# Replacements in a minibinder against a HEAT repeat protein

The target is a HEAT repeat domain-containing protein from Micrococcaceae.

Target sequence: MDRHDWDVHLPEPHRPRPDAGPVPPAAVLAGLESEDWQVREAACRVAGGQGVTEAERALEGLLADPDPRVRSAAAHALGTVGRESAARVLHGLVMDPDSVLASAAEEALERIAERLGRPDLRPGTDY

Starting binder sequence: DAAADMTPEEKQEAIDEYERRWERHVRGEKRRLERAGLSDEEIAEELVEIKREAMEKLLERLGLDVSGVEARVRADVAEVMR

A model of the two together, with the target as the first chain:
């Protein structure tokens, strides 16, 4: 990884840019499309951490990513930025054979339900 | 892979965890499929496919035999459909 003004795991692996603002939404979206799973996973975490609502559709697509770490990171990020459409997809994952993804989907649904004031979206409901 | 280091008790706990998640969610999924307009037969087959695929992948990861999974899953779904 190059030493750029980026998070410690990727361009600046030991430190974020302390005096820089948030990663622009366009850069987050570009990272979500990277051929490198580590970049896709990191972009999911940034999207969730910064509340990049523009990423919702891309994150929903990453729930089917070939890499299981990207799938679970996308599910967690949707807990922060997802709405009802994300909840419908996540409800389809709570019985997924990937237990890490299934658990992430349950956690994401809890957060979406709370954030939207929609207890009917919680895991275990008949939504 | 990590399955080679698991005790039989750890393998059984992984299976039990999936079964608990199935029990927690299956009736909600059944109702969702009913609202989507599927017949009872179509719902049963969809639930069988969901659980069969999940159990086969889980058992393969655990290094366990997958024969008989479909029959057991069909019995589980038949109970749900009652």
């Amino acid at each position: 990884m190059d030493r750029h003004d980026w998070d410690v795991h990727l361009p600046e692996p030991h430190r974020p840019r302390p005096d820089a603002g948030p990663v622009p939404p366009a850069a987050v979206l570009a990272g979500l499309e990277s051929e490198d799973w580590q970049v896709r996973e990191a972009a999911c975490r940034v999207a969730g951490g910064q509340g990049v609502t523009e990423a919702e559709r891309a994150l929903e697509g990453l729930l089917a990513d070939p890499d299981p770490r990207v799938r679970s990171a996308a599910a967690h990020a949707l807990g922060t930025v997802g709405r009802e459409s994300a909840a419908r997809v996540l409800h389809g994952l709570v019985m997924d054979p990937d237990s890490v993804l299934a658990s992430a989907a349950e956690e994401a649904l809890e957060r979406i339900a709370e954030r939207l004031g929609r207890p009917d979206l919680r895991p275990g409901t008949d939504y | 892979d990590a399955a080679a280091d698991m005790t039989p008790e750890e393998k059984q706990e992984a299976i039990d965890e999936y079964e608990r998640r199935w029990e927690r969610h299956v009736r909600g999924e059944k109702r969702r499929l009913e609202r989507a307009g599927l017949s009872d037969e179509e719902i049963a087959e969809e639930l069988v496919e969901i659980k069969r695929e999940a159990m086969e992948k889980l058992l393969e990861r655990l290094g366990l035999d997958v024969s008989g999974v479909e029959a057991r899953v069909r019995a589980d779904v038949a109970e749900v459909m009652r």

All structures here are modeled, so every binding effect is a prediction, not a measurement.

## Variant 1

Problem: Would Arg24 to Tyr, His25 to Ala and Ala54 to Trp strengthen the binder's predicted grip?

Solution: No, the predicted grip weakens greatly, and no reliable pose emerges. In the parent sequence, Arg24 forms a salt bridge with target Glu106, while His25 hydrogen-bonds to it and lies against target Val94, Met95 and Pro123. The replacements remove both polar groups and may crowd target Pro97, beside Ala54.

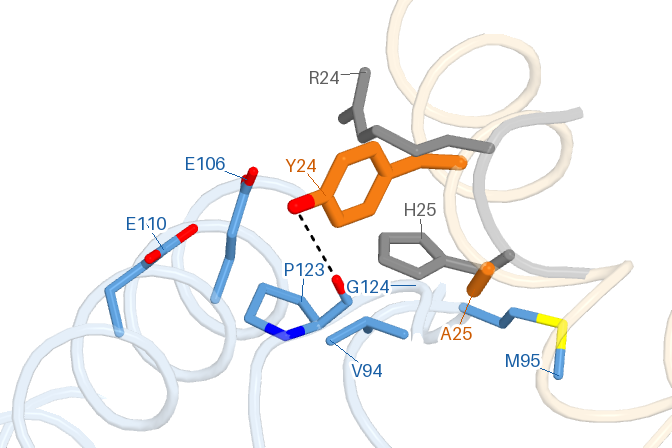
His25 to Ala and Arg24 to Tyr near target Val94, Met95 and Glu106, with old side chains gray, new ones orange and target residues blue. Here and below, any dashes link polar atoms that lie close in one sampled model; the text follows the consensus of the predictions, so the two can differ.

## Variant 2

Problem: Is the predicted effect of Arg21 to Phe, Arg24 to Thr and Gly28 to Ser positive, negative or null?

Solution: Strongly negative, with no dependable placement. Binder Arg21 normally hydrogen-bonds to the target's Val94 backbone and rests against Ala102 and Glu106. Removing both arginines beside that acidic residue probably matters, though Ser28 may contribute.

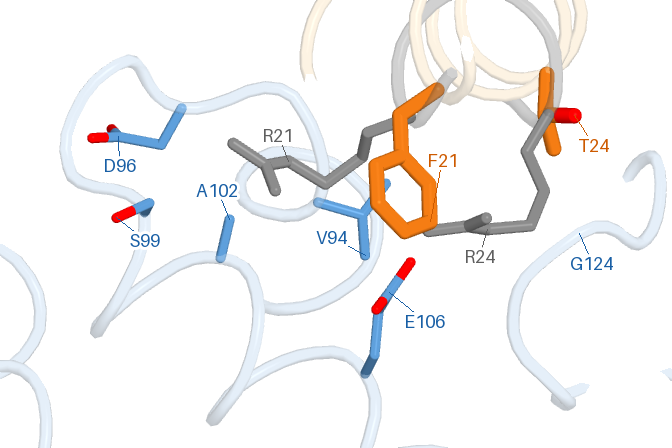
Arg21 to Phe and Arg24 to Thr, overlaid on the earlier pose near target Val94, Ala102 and Glu106.

## Variant 3

Problem: What is the net predicted effect of Arg21 to Asp and Arg32 to Glu?

Solution: A large net loss, leaving the pose uncertain. Binder Arg32 only grazes target Tyr127, but Asp21 gives up arginine's hydrogen-bond donors. Two charge reversals probably also repel this acidic surface.

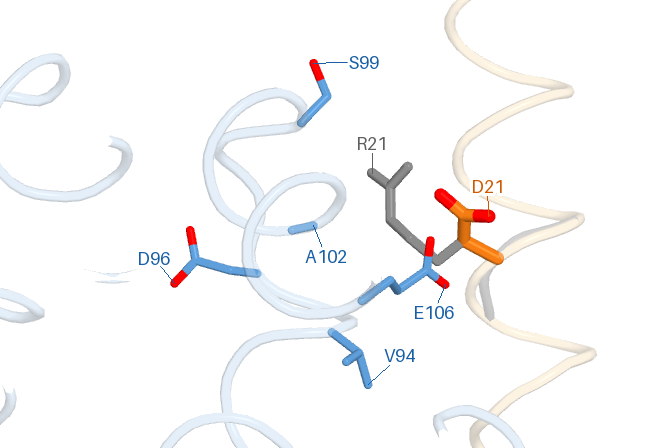
Arg21 to Asp, overlaid on the earlier pose near target Val94, Ala102 and Glu106.

## Variant 4

Problem: If you try Glu29 to Met and Ala54 to Gly, what outcome would you anticipate?

Solution: A predicted improvement, making this the parent sequence. Binder Met29 lies against target Met95, as glutamate did, and plausibly suits that nonpolar neighbor better. Binder Tyr18 and Arg21 also reach this methionine, while Gly54 retains little contact with target Pro97. Neither replacement is tested alone.

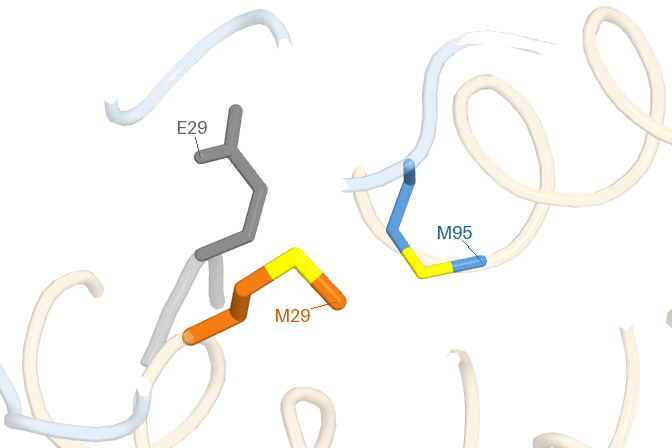
Glu29 to Met beside target Met95.

## Variant 5

Problem: Tyr18 to Met and Arg21 to Ser: keep or toss?

Solution: Toss; predicted binding worsens sharply, without a trustworthy pose. Binder Tyr18 loses the ring that rested on target Met95, and Ser21 is probably too short to preserve the hydrogen bond to the target's Val94 backbone.

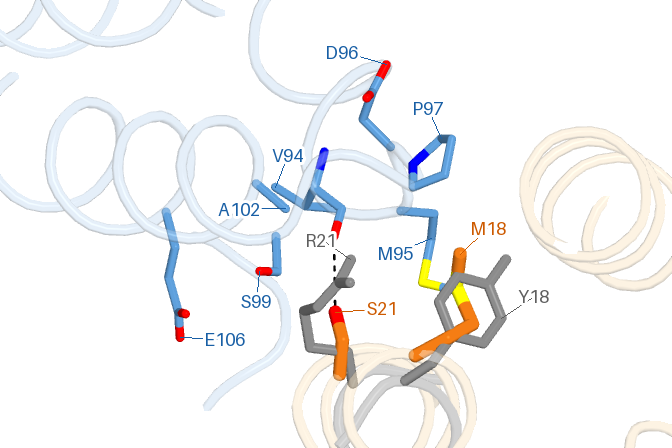
Arg21 to Ser and Tyr18 to Met near target Val94, Met95 and Ala102.

## Variant 6

Problem: What's the verdict on Arg35 to Gln and Leu58 to Glu?

Solution: Neutral. Predicted binding is essentially unchanged, and the parent sequence stays. Binder position 35 loses its salt bridge with target Asp126, while Glu58 gains a hydrogen bond to target Ser99. These may offset each other, or both may matter little.

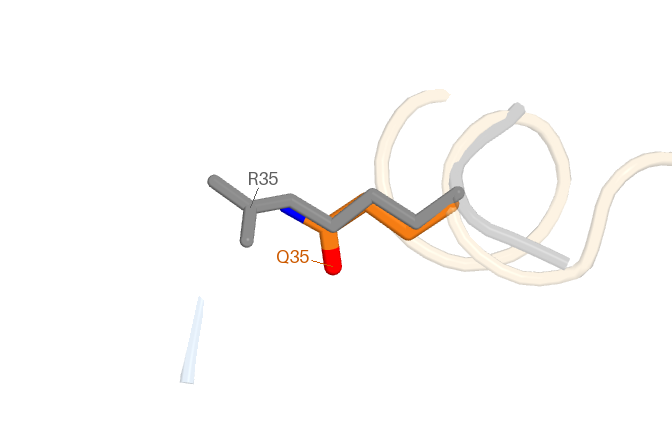
Arg35 to Gln, with the old binder overlaid on the new pose and no target residue close enough to draw.

## Variant 7

Problem: Would His25 to Tyr, Ile50 to Lys and Gly54 to Ser tighten the modeled grip?

Solution: Yes, predicted binding strengthens, and all three carry forward. Binder Tyr25 keeps histidine's hydrogen bond to target Glu106 and its nonpolar contacts, trading a backbone hydrogen bond at target Gly124 for packing. Lys50 still lies along target Met95, and its amine adds a hydrogen bond to the target's Gly92 backbone. Ser54 restores contact with target Pro97. Any of these could contribute.

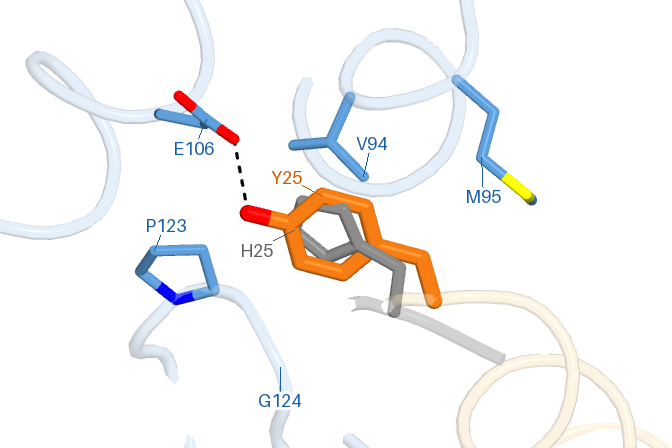
His25 to Tyr among target Val94, Met95, Glu106, Pro123 and Gly124.

## Variant 8

Problem: Do Tyr18 to Phe, Gly28 to Asp and Met29 to Tyr have a positive, negative or null effect on predicted affinity?

Solution: Roughly null, so the parent sequence stays. On the target, Phe18 keeps contact with Pro97 but leaves Asp96, Asp28 meets Gly124 and Thr125, and Tyr29 takes over the contact with Met95. The main packing appears preserved.

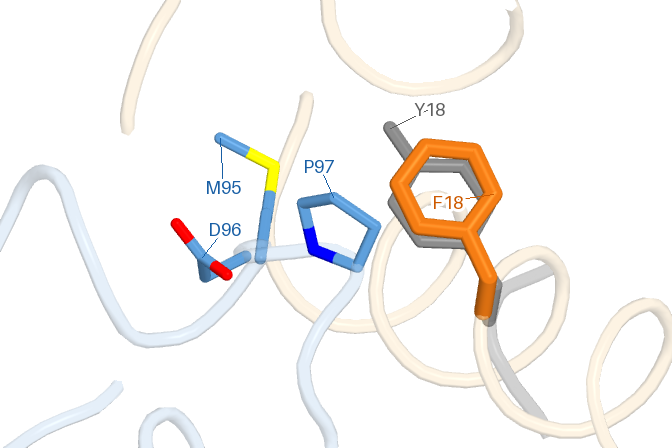
Tyr18 to Phe near target Met95, Asp96 and Pro97.

## Variant 9

Problem: What net change is predicted for Glu34 to Arg and Val48 to Glu?

Solution: A large net loss. Neither binder position steadily touches the target before or after, so direct contacts do not explain it. The effect may be indirect: binder Tyr18 shifts, and Arg21 loses a salt bridge with target Glu106.

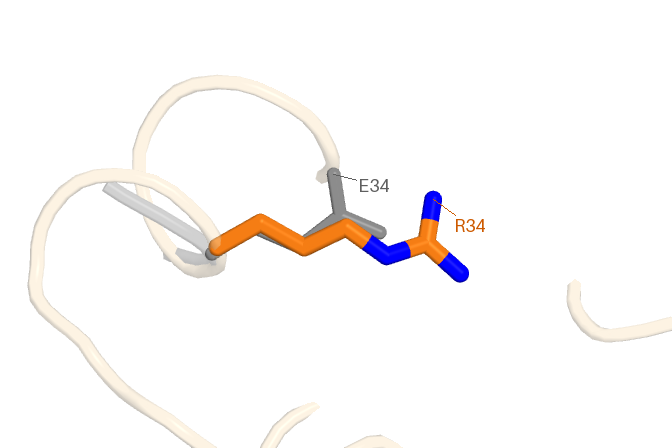
Glu34 to Arg, with the old binder overlaid on the new pose and no target residue close enough to draw.

## Variant 10

Problem: What would you anticipate from Leu38 to Gly, Ser54 to Phe and Lys57 to Arg?

Solution: A steep predicted decline. Binder Phe54 spreads across target Asp96, Pro97 and Ser99, and Arg57 also meets that proline, but Tyr18 loses its contacts there. The new ring may displace it, while Gly38, away from the target, may loosen the binder's loop.

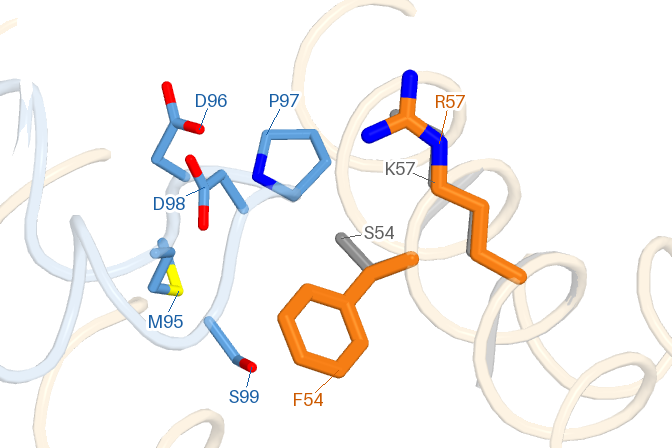
Ser54 to Phe and Lys57 to Arg near target Asp96, Pro97 and Ser99, with the old binder overlaid on the new pose.

## Variant 11

Problem: Keep or toss Tyr18 to Phe, Arg24 to Lys and Arg31 to Tyr?

Solution: Either. Predicted binding barely moves, and the parent sequence stays. Binder Phe18 still meets target Pro97, and Lys24 only brushes target Glu106, like the arginine before it. Tyr31 rests against target Asp126 without the former salt bridge, suggesting that this charge pair is dispensable.

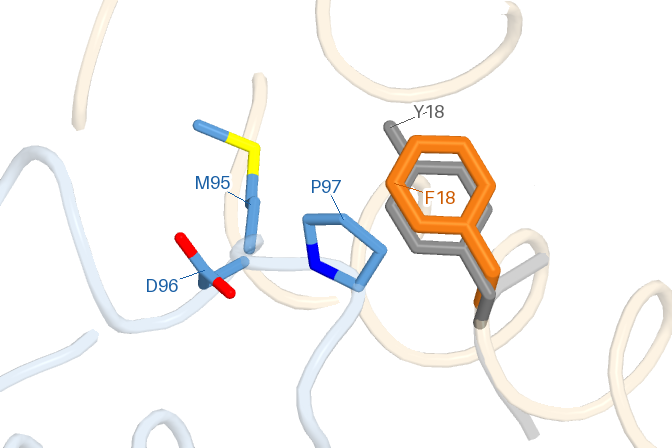
Tyr18 to Phe beside target Asp96 and Pro97.

## Variant 12

Problem: What's the verdict on Tyr25 to Phe and Arg31 to Lys?

Solution: Very unfavorable, with much weaker predicted binding and no credible pose. Binder Phe25 lacks the hydroxyl for hydrogen bonding to target Glu106. That is the likelier cause, since Lys31 keeps its charge and variant 11 tolerates tyrosine there.

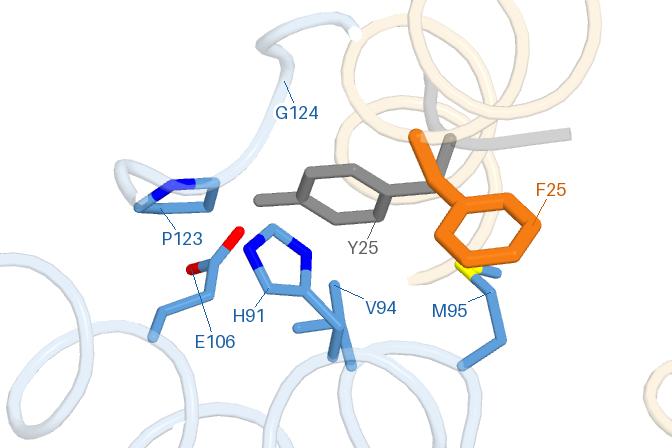
Tyr25 to Phe near target Val94, Met95, Glu106 and Pro123.

## Variant 13

Problem: Would Arg35 to Gln, Ser54 to His and Leu58 to Glu strengthen predicted binding?

Solution: No, it weakens greatly, and the pose becomes unreliable. Gln35 and Glu58 are neutral together in variant 6, which suggests that His54 crowds target Pro97. However, the parent sequence now differs, with Arg35 hydrogen-bonding to the target backbone at Asp126 and Tyr127.

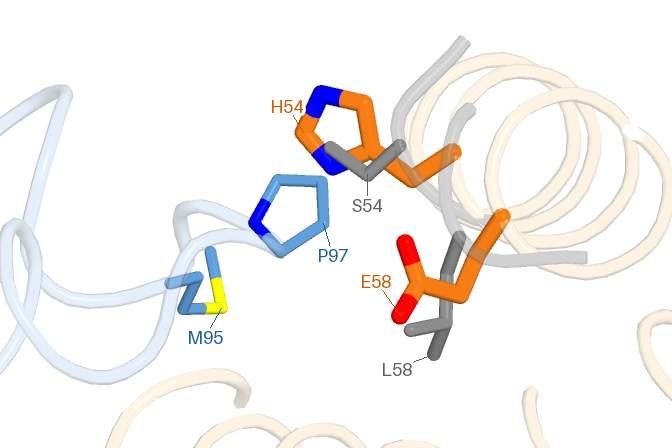
Ser54 to His and Leu58 to Glu near target Met95 and Pro97.

## Variant 14

Problem: Is the predicted effect of Tyr25 to Ile and Met29 to Leu positive, negative or null?

Solution: Strongly negative, with no settled pose. Binder Ile25 has neither tyrosine's flat ring nor a donor for target Glu106. Branched Leu29 may also fit target Met95 less well than flexible methionine does.

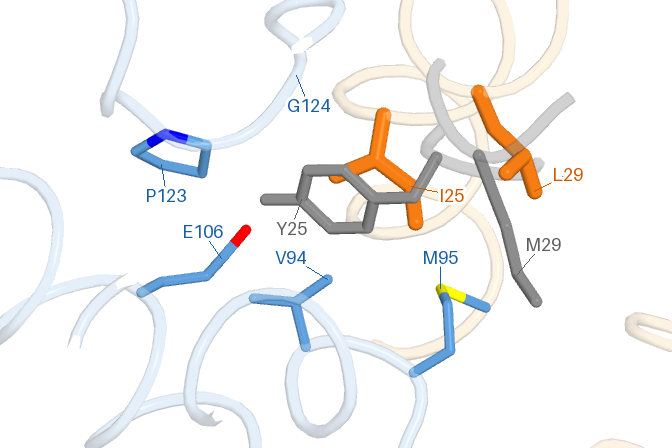
Tyr25 to Ile and Met29 to Leu near target Val94, Met95 and Glu106.

## Variant 15

Problem: What is the net predicted effect of Glu17 to Tyr and Tyr25 to Leu?

Solution: A large net loss. Binder Tyr17 gains contact with target Ser99. Leu25 still touches target Val94, Met95 and Pro123 but loses Glu106 and Gly124, suggesting that nonpolar packing alone is insufficient here.

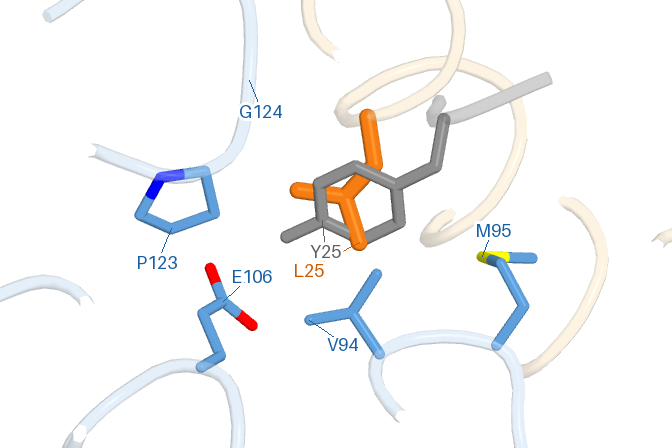
Tyr25 to Leu among target Val94, Met95, Glu106, Pro123 and Gly124.

## Variant 16

Problem: If you try Arg24 to Lys, Met29 to Tyr and Glu56 to Arg, what would you expect?

Solution: A predicted improvement, and all three are kept. Binder Tyr29 extends beyond target Met95 to His91 and Gly92, while binder Val26 also meets that methionine. Lys24 only skims target Glu106. Arg56 makes no steady contact, though its charge may suit the acidic target. Tyr29 and Lys24 each appear in earlier neutral variants, so no single replacement earns the credit.

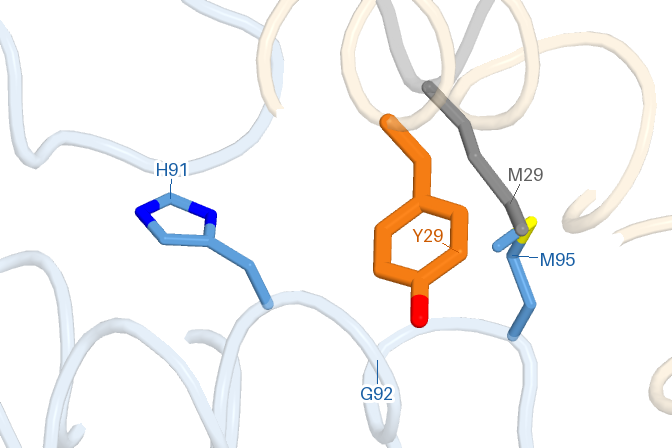
Met29 to Tyr beside target His91, Gly92 and Met95.

## The resulting design

Variant 16 is the best overall, with a confidently modeled interface and far better predicted binding than the start. Its net replacements are Arg24 to Lys, His25 to Tyr, Glu29 to Tyr, Ile50 to Lys, Ala54 to Ser and Glu56 to Arg.

Final binder sequence: DAAADMTPEEKQEAIDEYERRWEKYVRGYKRRLERAGLSDEEIAEELVEKKRESMRKLLERLGLDVSGVEARVRADVAEVMR

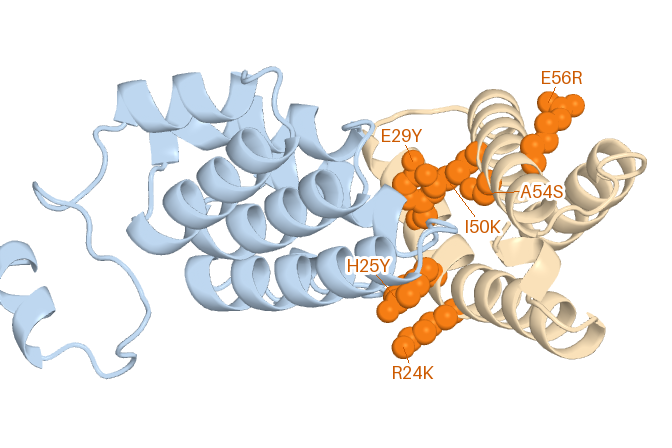
The final complex, with the target pale blue, the binder pale orange and side chains that differ from the start as orange spheres.

## What this target wants

The predictions, all from combined replacements, favor an interface carried by the binder's first helix. Position 25 needs a ring that packs against target Val94, Met95 and Pro123 while hydrogen-bonding to Glu106, as tyrosine and histidine do. Position 21 favors arginine, which reaches both the target's Val94 backbone and Glu106.

Binder Trp22, Val26, Tyr29 and the carbon chain of Lys50 surround target Met95, with the lysine also hydrogen-bonding to the target's Gly92 backbone. Target Pro97 suits an aromatic residue at binder position 18 and a small one at 54. Binder Arg31, Arg32 and Arg35 engage the target's tail, though 31 and 35 appear more forgiving.

The predictions argue against replacing binder Arg21, making position 25 purely nonpolar, or putting a ring at 54. Even replacements away from the interface can sharply reduce predicted binding.